# Editing a nanobody against a fungal yippee-like protein

The target is Protein yippee-like, from Fungi: MGFKRREYLNGSRIFGCARCGTHLTTIDSMVSRQFNGQHGRAYLFNTVVNIECGEPSDRTMTTGLHTVRDIQCVKCGIILGWKYDRAYEESQQYKEGKFILERNLLKDVEP

The starting nanobody, numbered sequentially along its chain, is: QVQLQESGGGLVQAGGSLRLSCAASGRRVSIYAMGWYRQAPGKEREFVATIGVLDDTEYADSVKGRFTISRDNAKNTVYLQMNSLKPEDTAVYYCAAMGPGGGAFGRPDEEAYGYWGQGTQVTVSS

Here is the predicted structure of the unmutated complex.
């Protein structure tokens, strides 16, 4: 597993884009299931593939200021979540370089 | 970045109908959770309707059954069909798209929207 893979993932559980099934990440890459936004639940992952990142943007979140960029499925183009480029609060810096995928935009896909 | 422009507002009698349009450029409406908000003079902006990237919809209680949000991907446009209009629906109506870090699903908080139109006035007379 890694960035820049545009084909298949391997592993016991693979998550794909809910609209088109494109492989995105695996259960082994999951850091946390406890990312809940006011708009839905999300998971934090170490690595996500088959995505394109948008431009960085600063956002004030409940946990402080962050620099984030949208991530889109490379096949169907929907926004899937975001990548944390920077967290300005020290307690939040473990997120840097990691990806949020919205739970309802993920589905289990066959290996 | 996406640019949004609302149209279709105007003066209408109570009980009448209007269809608002939100034309997008620069990016496709199909990739965002999109929403409508409204603001009457002297009041806070309030949620009206949203449509997620999987075409899931949500409505404020005050408009359920009367308003319908929809998306036309070929025209890159989001609509708000407003029926059975009441004087309390008088407001400036804003189209919005989710900004970075805001999410793409569910009923969003107003602060989650990062891209906003300039608004269109709807006035419902008695």
């Amino acid at each position: 597993m890694g960035f820049k893979r545009r084909e298949y993932l391997n592993g016991s559980r693979i998550f794909g884009c809910a609209r088109c099934g494109t492989h995105l990440t695996t259960i082994d890459s999951m850091v946390s299931r406890q990312f809940n936004g006011q708009h839905g639940r999300a998971y934090l992952f170490n690595t996500v593939v088959n995505i394109e990142c948008g431009e960085p943007s600063d956002r004030t979140m409940t946990t402080g200021l962050h620099t984030v960029r949208d991530i889109q499925c490379v096949k169907c183009g929907i926004i899937l979540g975001w990548k944390y480029d920077r967290a300005y609060e020290e307690s939040q810096q473990y997120k840097e370089g990691k990806f949020i995928l919205e739970r309802n935009l993920l589905k289990d896909v066959e290996p | 970045q996406v640019q949004l422009q609302e149209s279709g507002g105007g003066l209408v009698q109570a009980g009448g109908s209007l269809r608002l349009s939100c034309a997008a450029s620069g990016r496709r409406v199909s990739i965002y959770a999109m929403g409508w908000y409204r603001q009457a003079p002297g009041k806070e902006r309030e949620f009206v309707a949203t449509i997620g990237v999987l075409d899931d919809t949500e409505y404020a209680d005050s408009v359920k059954g009367r308003f319908t949000i929809s998306r036309d991907n070929a025209k890159n446009t989001v609509y708000l069909q407003m029926n059975s209009l009441k004087p309390e629906d008088t407001a400036v109506y804003y189209c919005a798209a989710m900004g970075p870090g805001g999410g793409a699903f569910g009923r969003p908080d107003e602060e989650a929207y990062g891209y906003w139109g300039q608004g269109t006035q709807v006035t419902v007379s008695s």

All structures and outcomes here are computed predictions, with no binding measurements behind them.

## Round 1: D109A and E111I

D109A with E111I is predicted to bind more weakly than the running best, here the starting design. In the binder's CDR3 loop, D109 rests against target Q38, and the E111 backbone hydrogen-bonds to target R59. With both acidic side chains made nonpolar, the binder cannot be placed reliably, so neither edit can be singled out. Both are dropped.

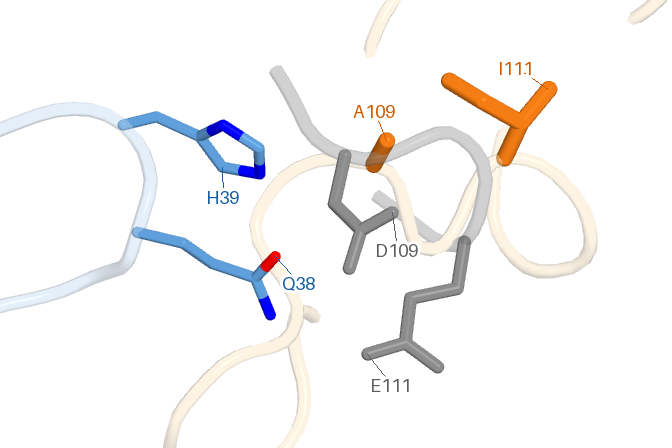
D109A and E111I overlaid on the earlier pose near target Q38 and H39, with old side chains gray, new ones orange and target residues blue. Dashes in these pictures mark polar contacts in a single prediction; the discussion ignores those that don't recur across predictions.

## Round 2: I31N, E58L and E111W

I31N, E58L and E111W are predicted to render the binder more potent than the running best. In CDR1, N31 keeps isoleucine's backbone bond to target I79 and contact with G77. It adds hydrogen bonds to target R19 and the G77 backbone, plus packing against I78. An amide both donates and accepts hydrogen bonds, which plausibly suits this site.

Binder position 58 still makes no lasting contact, and W111 keeps the backbone bond to target R59. Binder Y32 replaces R27 as the partner of target Q72. Credit cannot be divided, and all three edits carry forward.

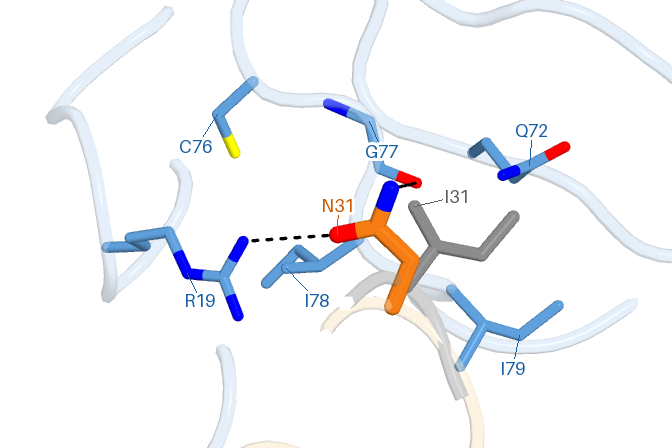
I31N beside target R19, G77, I78 and I79.

## Round 3: N31Q, G99N and R107K

With N31Q, G99N and R107K, the modelled interaction is undermined. Glutamine lengthens the side chain that bonded target R19, N99 adds bulk near target R59 and D70, and lysine replaces an arginine lying against target H39. No dependable pose reveals which matters, and the running best stands.

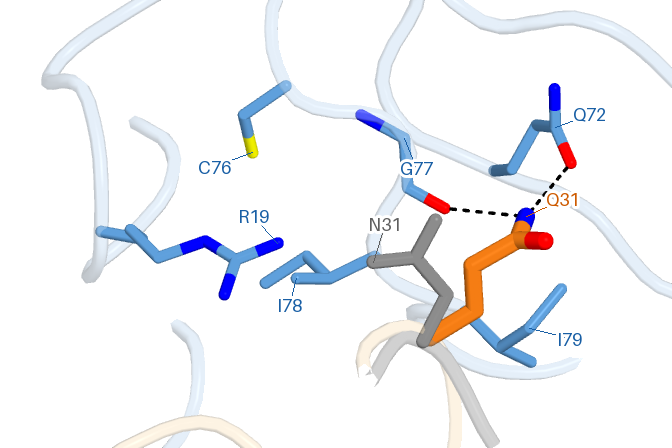
N31Q beside target R19, G77 and I78.

## Round 4: A104I

When A104I goes into the binder, predicted affinity falls sharply. In CDR3, A104 fits against target I79 and L105 while its backbone bonds to target E102. The variant has no credible placement, suggesting too little room for a branched side chain. Alanine stays.

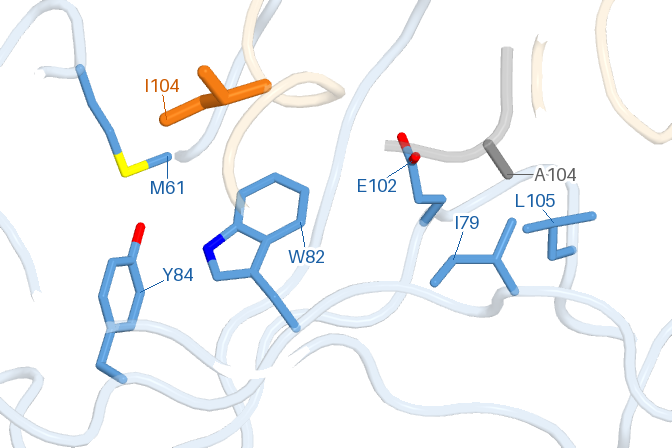
A104I overlaid on the earlier pose near target I79, W82, E102 and L105.

## Round 5: D109S

Variant D109S, modelled against the target, shows a gain in affinity. Aspartate only grazes target Q38 and H39, serine grazes Q38 alone, and binder R107 loses its packing against target H39. These contacts do not explain the gain. D109S joins the running best.

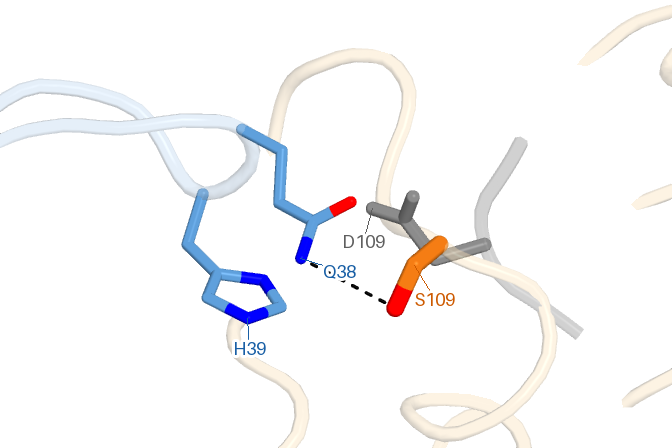
D109S beside target Q38 and H39.

## Round 6: N31F and A104W

Against the running best, N31F with A104W is computed to be weaker. Binder F31 loses the bond to target R19 and the packing against I78, while W104 keeps none of alanine's contacts. The pose shifts, perhaps to accommodate the rings, and binder F105 leaves target E102 and N104. Neither edit is kept.

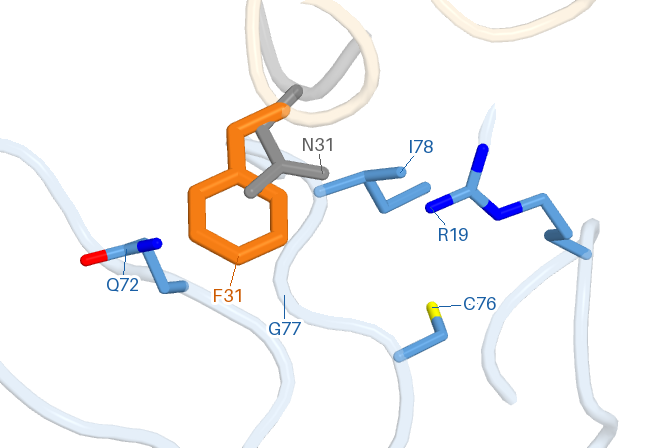
N31F beside target R19, G77 and I78.

## Round 7: A33D, L54F and F105L

A33D, L54F and F105L are expected to render the binder far less potent. Beforehand, A33 in CDR1 has no stable contact, L54 in CDR2 meets target L105, and F105 in CDR3 covers target E102, N104 and L105. Altered packing or the new charge could be responsible, but the variant's pose is too uncertain to tell. All three are discarded.

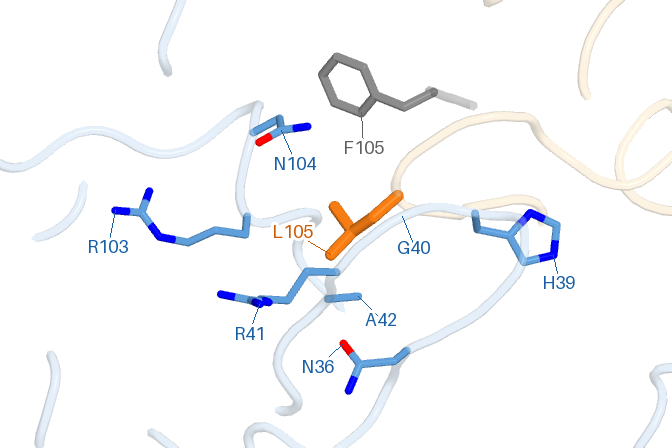
F105L overlaid on the earlier pose near target H39, R103 and N104.

## Round 8: A104G and W111E

With A104G and W111E, the predicted interaction is essentially undisturbed. Binder G104 keeps the backbone bond to target E102 but gives up packing against I79 and L105. Binder E111 loses tryptophan's contacts with target R59 and M61. The lost contacts seem dispensable in this combination, but the running best is unchanged.

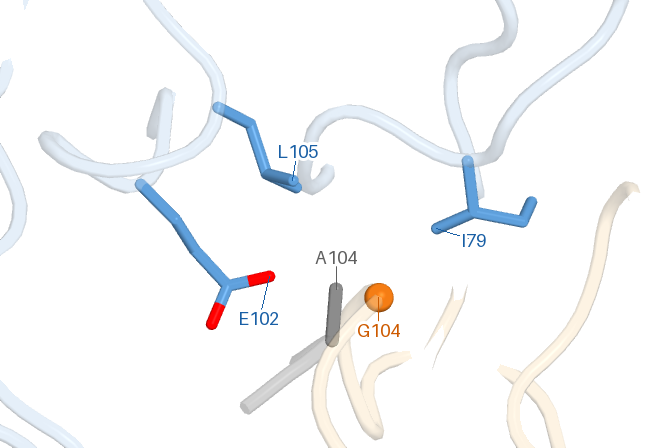
A104G beside target I79, E102 and L105.

## Round 9: P108K

When P108K enters the binder, computed affinity rises. The CDR3 proline only brushes target Q38, and lysine finds no steady partner, but the pose shifts. Binder M98 and G103 now engage target Q38, and the binder's V53 backbone bonds to target R19, while binder N31, Y32 and A104 lose hydrogen bonds. Removing proline's rigid ring may let the loop settle differently. P108K carries forward.

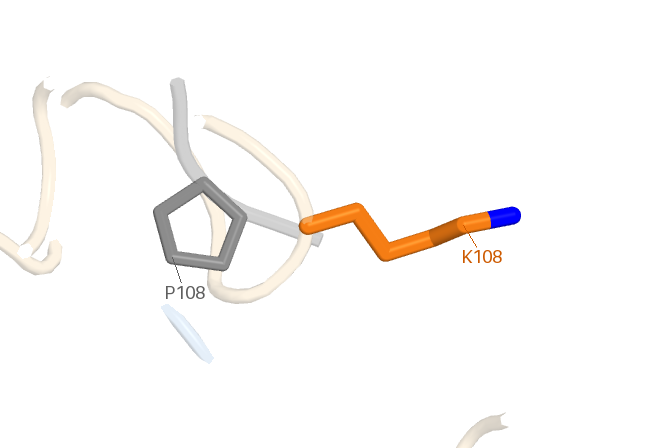
P108K, with the old binder overlaid on the new pose.

## Round 10: P100N and A104G

The variant with P100N and A104G shows a predicted gain in affinity. In CDR3, N100 keeps the backbone bond to target R59 and exchanges packing against target S57 for another backbone bond, possibly using the NH that proline lacks. Binder A104 sits against target M61 and W82, whereas G104 just skims W82. Binder N31 and Y32 regain their bonds to target R19 and Q72, respectively. The edits are kept as a pair.

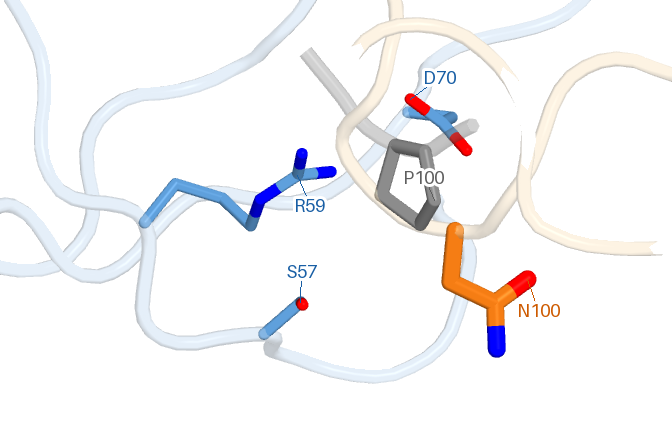
P100N beside target S57, R59 and D70.

## Round 11: N31S

N31S is predicted to be far weaker than the running best. Serine bonds to the backbones of target G77 and I79 but loses the R19 bond and the packing against G77 and I78. It is probably too short to span this site. N31 stays.

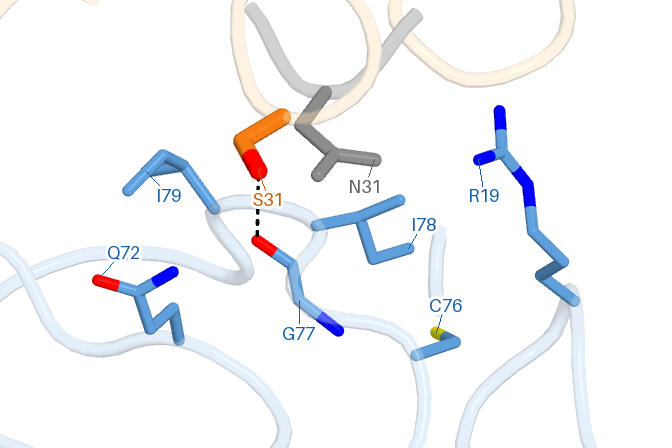
N31S beside target R19, G77 and I79.

## Round 12: R107K

R107K is expected to make the binder much less potent. Binder R107 lies along target Q38 and bonds to its backbone, whereas the variant cannot be positioned with confidence. Since the charge is conserved, arginine's reach or flat, hydrogen-bonding tip probably matters. R107 is retained.

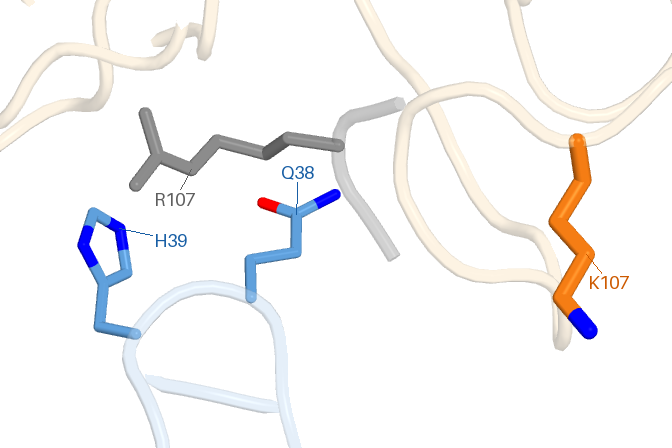
R107K overlaid on the earlier pose near target Q38 and H39.

## Round 13: N31T

Due to N31T, the modelled interaction is severely undermined. Of asparagine's contacts, threonine preserves only the backbone bond to target I79, so a short, branched alcohol seems a poor substitute for the amide. New packing of binder F105 against target M61 does not compensate, and the edit is dropped.

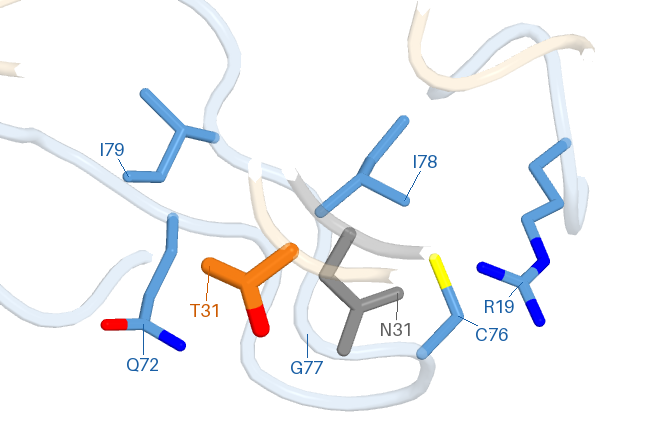
N31T beside target R19, I78 and I79.

## Round 14: N31K

When N31K goes into the binder, predicted affinity falls steeply. A long, positive side chain replaces the partner of target R19, which is also positive. Repulsion or crowding is plausible, though no trustworthy pose confirms either. The running best stands.

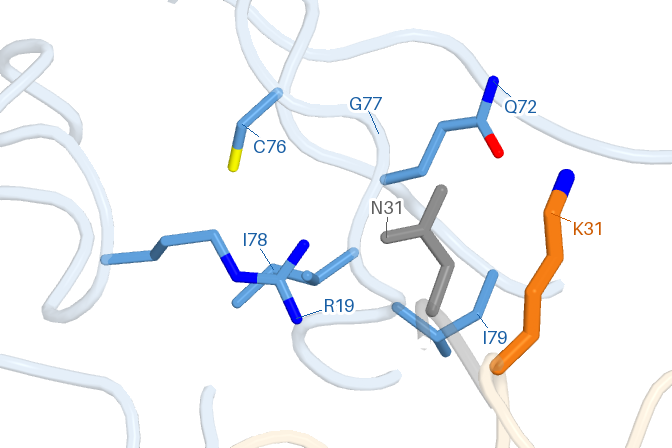
N31K beside target R19, G77 and I78.

## Round 15: N31D and N100Y

The variant with N31D and N100Y shows a large computed loss in affinity. Aspartate might attract target R19 but lacks asparagine's hydrogen-bond donor, and tyrosine adds bulk near target S57 and R59. The pose is uncertain and the effects cannot be separated. Neither edit is kept.

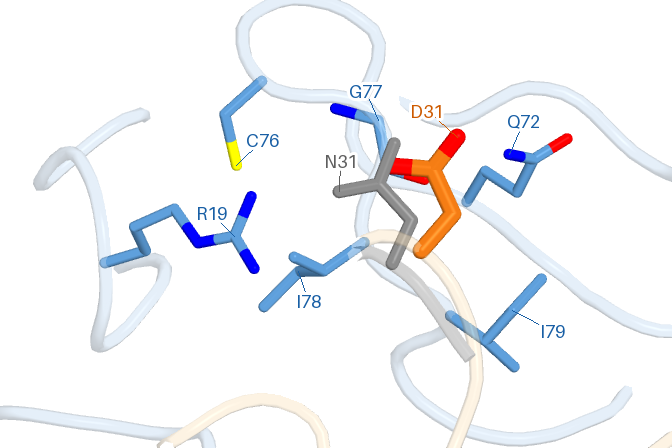
N31D beside target R19, G77 and I78.

## Round 16: N31Y

Compared with the running best, N31Y is modelled as far weaker. Tyrosine holds on to target G77 and I79 but loses R19 and I78, and binder Y32 parts from target Q72. The ring may disturb its neighbor. Despite new contacts elsewhere, the edit is discarded.

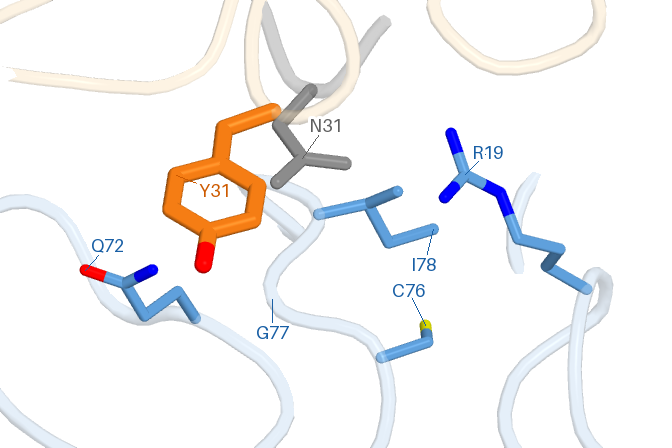
N31Y beside target R19, Q72 and G77.

## Round 17: G104D

G104D is predicted to leave the binder far less potent. Where glycine merely skims target W82, aspartate presses against target M61, T62 and W82 and hydrogen-bonds to T62. Binder F105 moves from target R59 to M61. Burying a charge beside nonpolar side chains may cost more than the added bonds return. G104 stays.

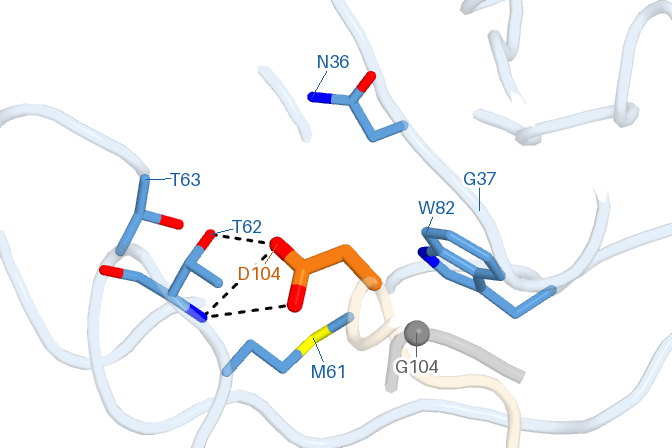
G104D beside target M61, T62 and W82.

## Round 18: N31T, M98T and F105G

With N31T, M98T and F105G, the computed interaction is greatly undermined. Binder T31 loses target R19 and I78, and T98 meets target Q38 instead of I79. Binder G105 lacks the ring that lay against target R59. N31T alone already gives a large predicted loss, so the share of the other edits is unknown. None is kept.

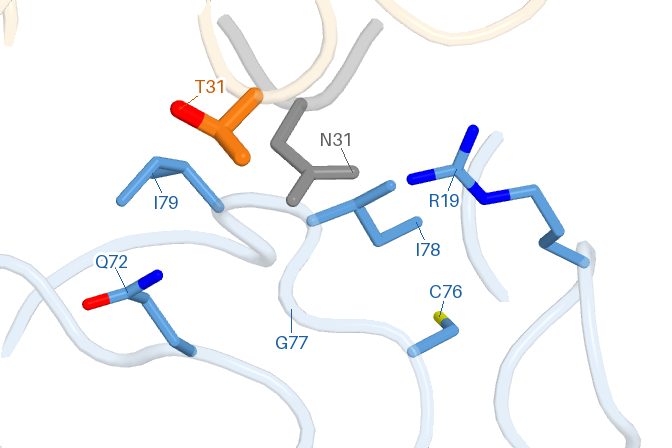
N31T beside target R19, G77 and I79.

## The final design

The overall best comes from round 10 and is predicted to bind far better than the start. It carries I31N, E58L, P100N, A104G, P108K, D109S and E111W.

Its sequence is: QVQLQESGGGLVQAGGSLRLSCAASGRRVSNYAMGWYRQAPGKEREFVATIGVLDDTLYADSVKGRFTISRDNAKNTVYLQMNSLKPEDTAVYYCAAMGNGGGGFGRKSEWAYGYWGQGTQVTVSS

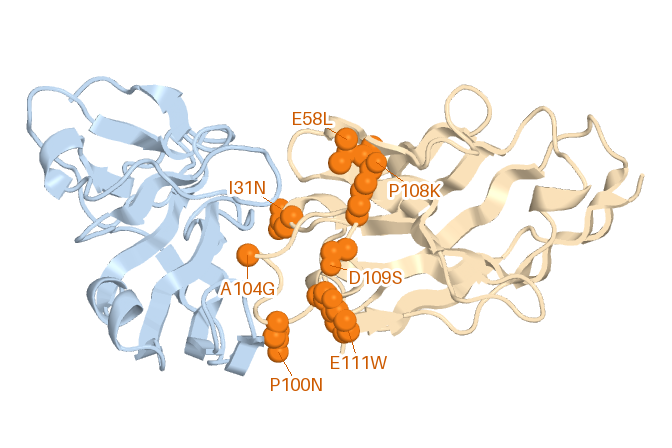
The final complex, with the target pale blue, the binder pale orange and side chains that differ from the start as orange spheres.

## What this target wants from a binder

The predictions favor asparagine at binder position 31, where it meets target R19 and G77 through I79, and arginine at 107, against target Q38. Supporting contacts, not tested individually, come from binder Y32 on target Q72, the nonpolar V53 and L54 on target L105, M98 on target I79, and F105 on target R59.

Much of CDR3 engages the target through its backbone. The predictions favor glycine or alanine at binder position 104, lysine over proline at 108, serine over aspartate at 109, and asparagine at 100 when paired with G104.

They disfavor shorter, aromatic or positive replacements at binder position 31, bulk or negative charge at 104, and even the conservative change to lysine at 107.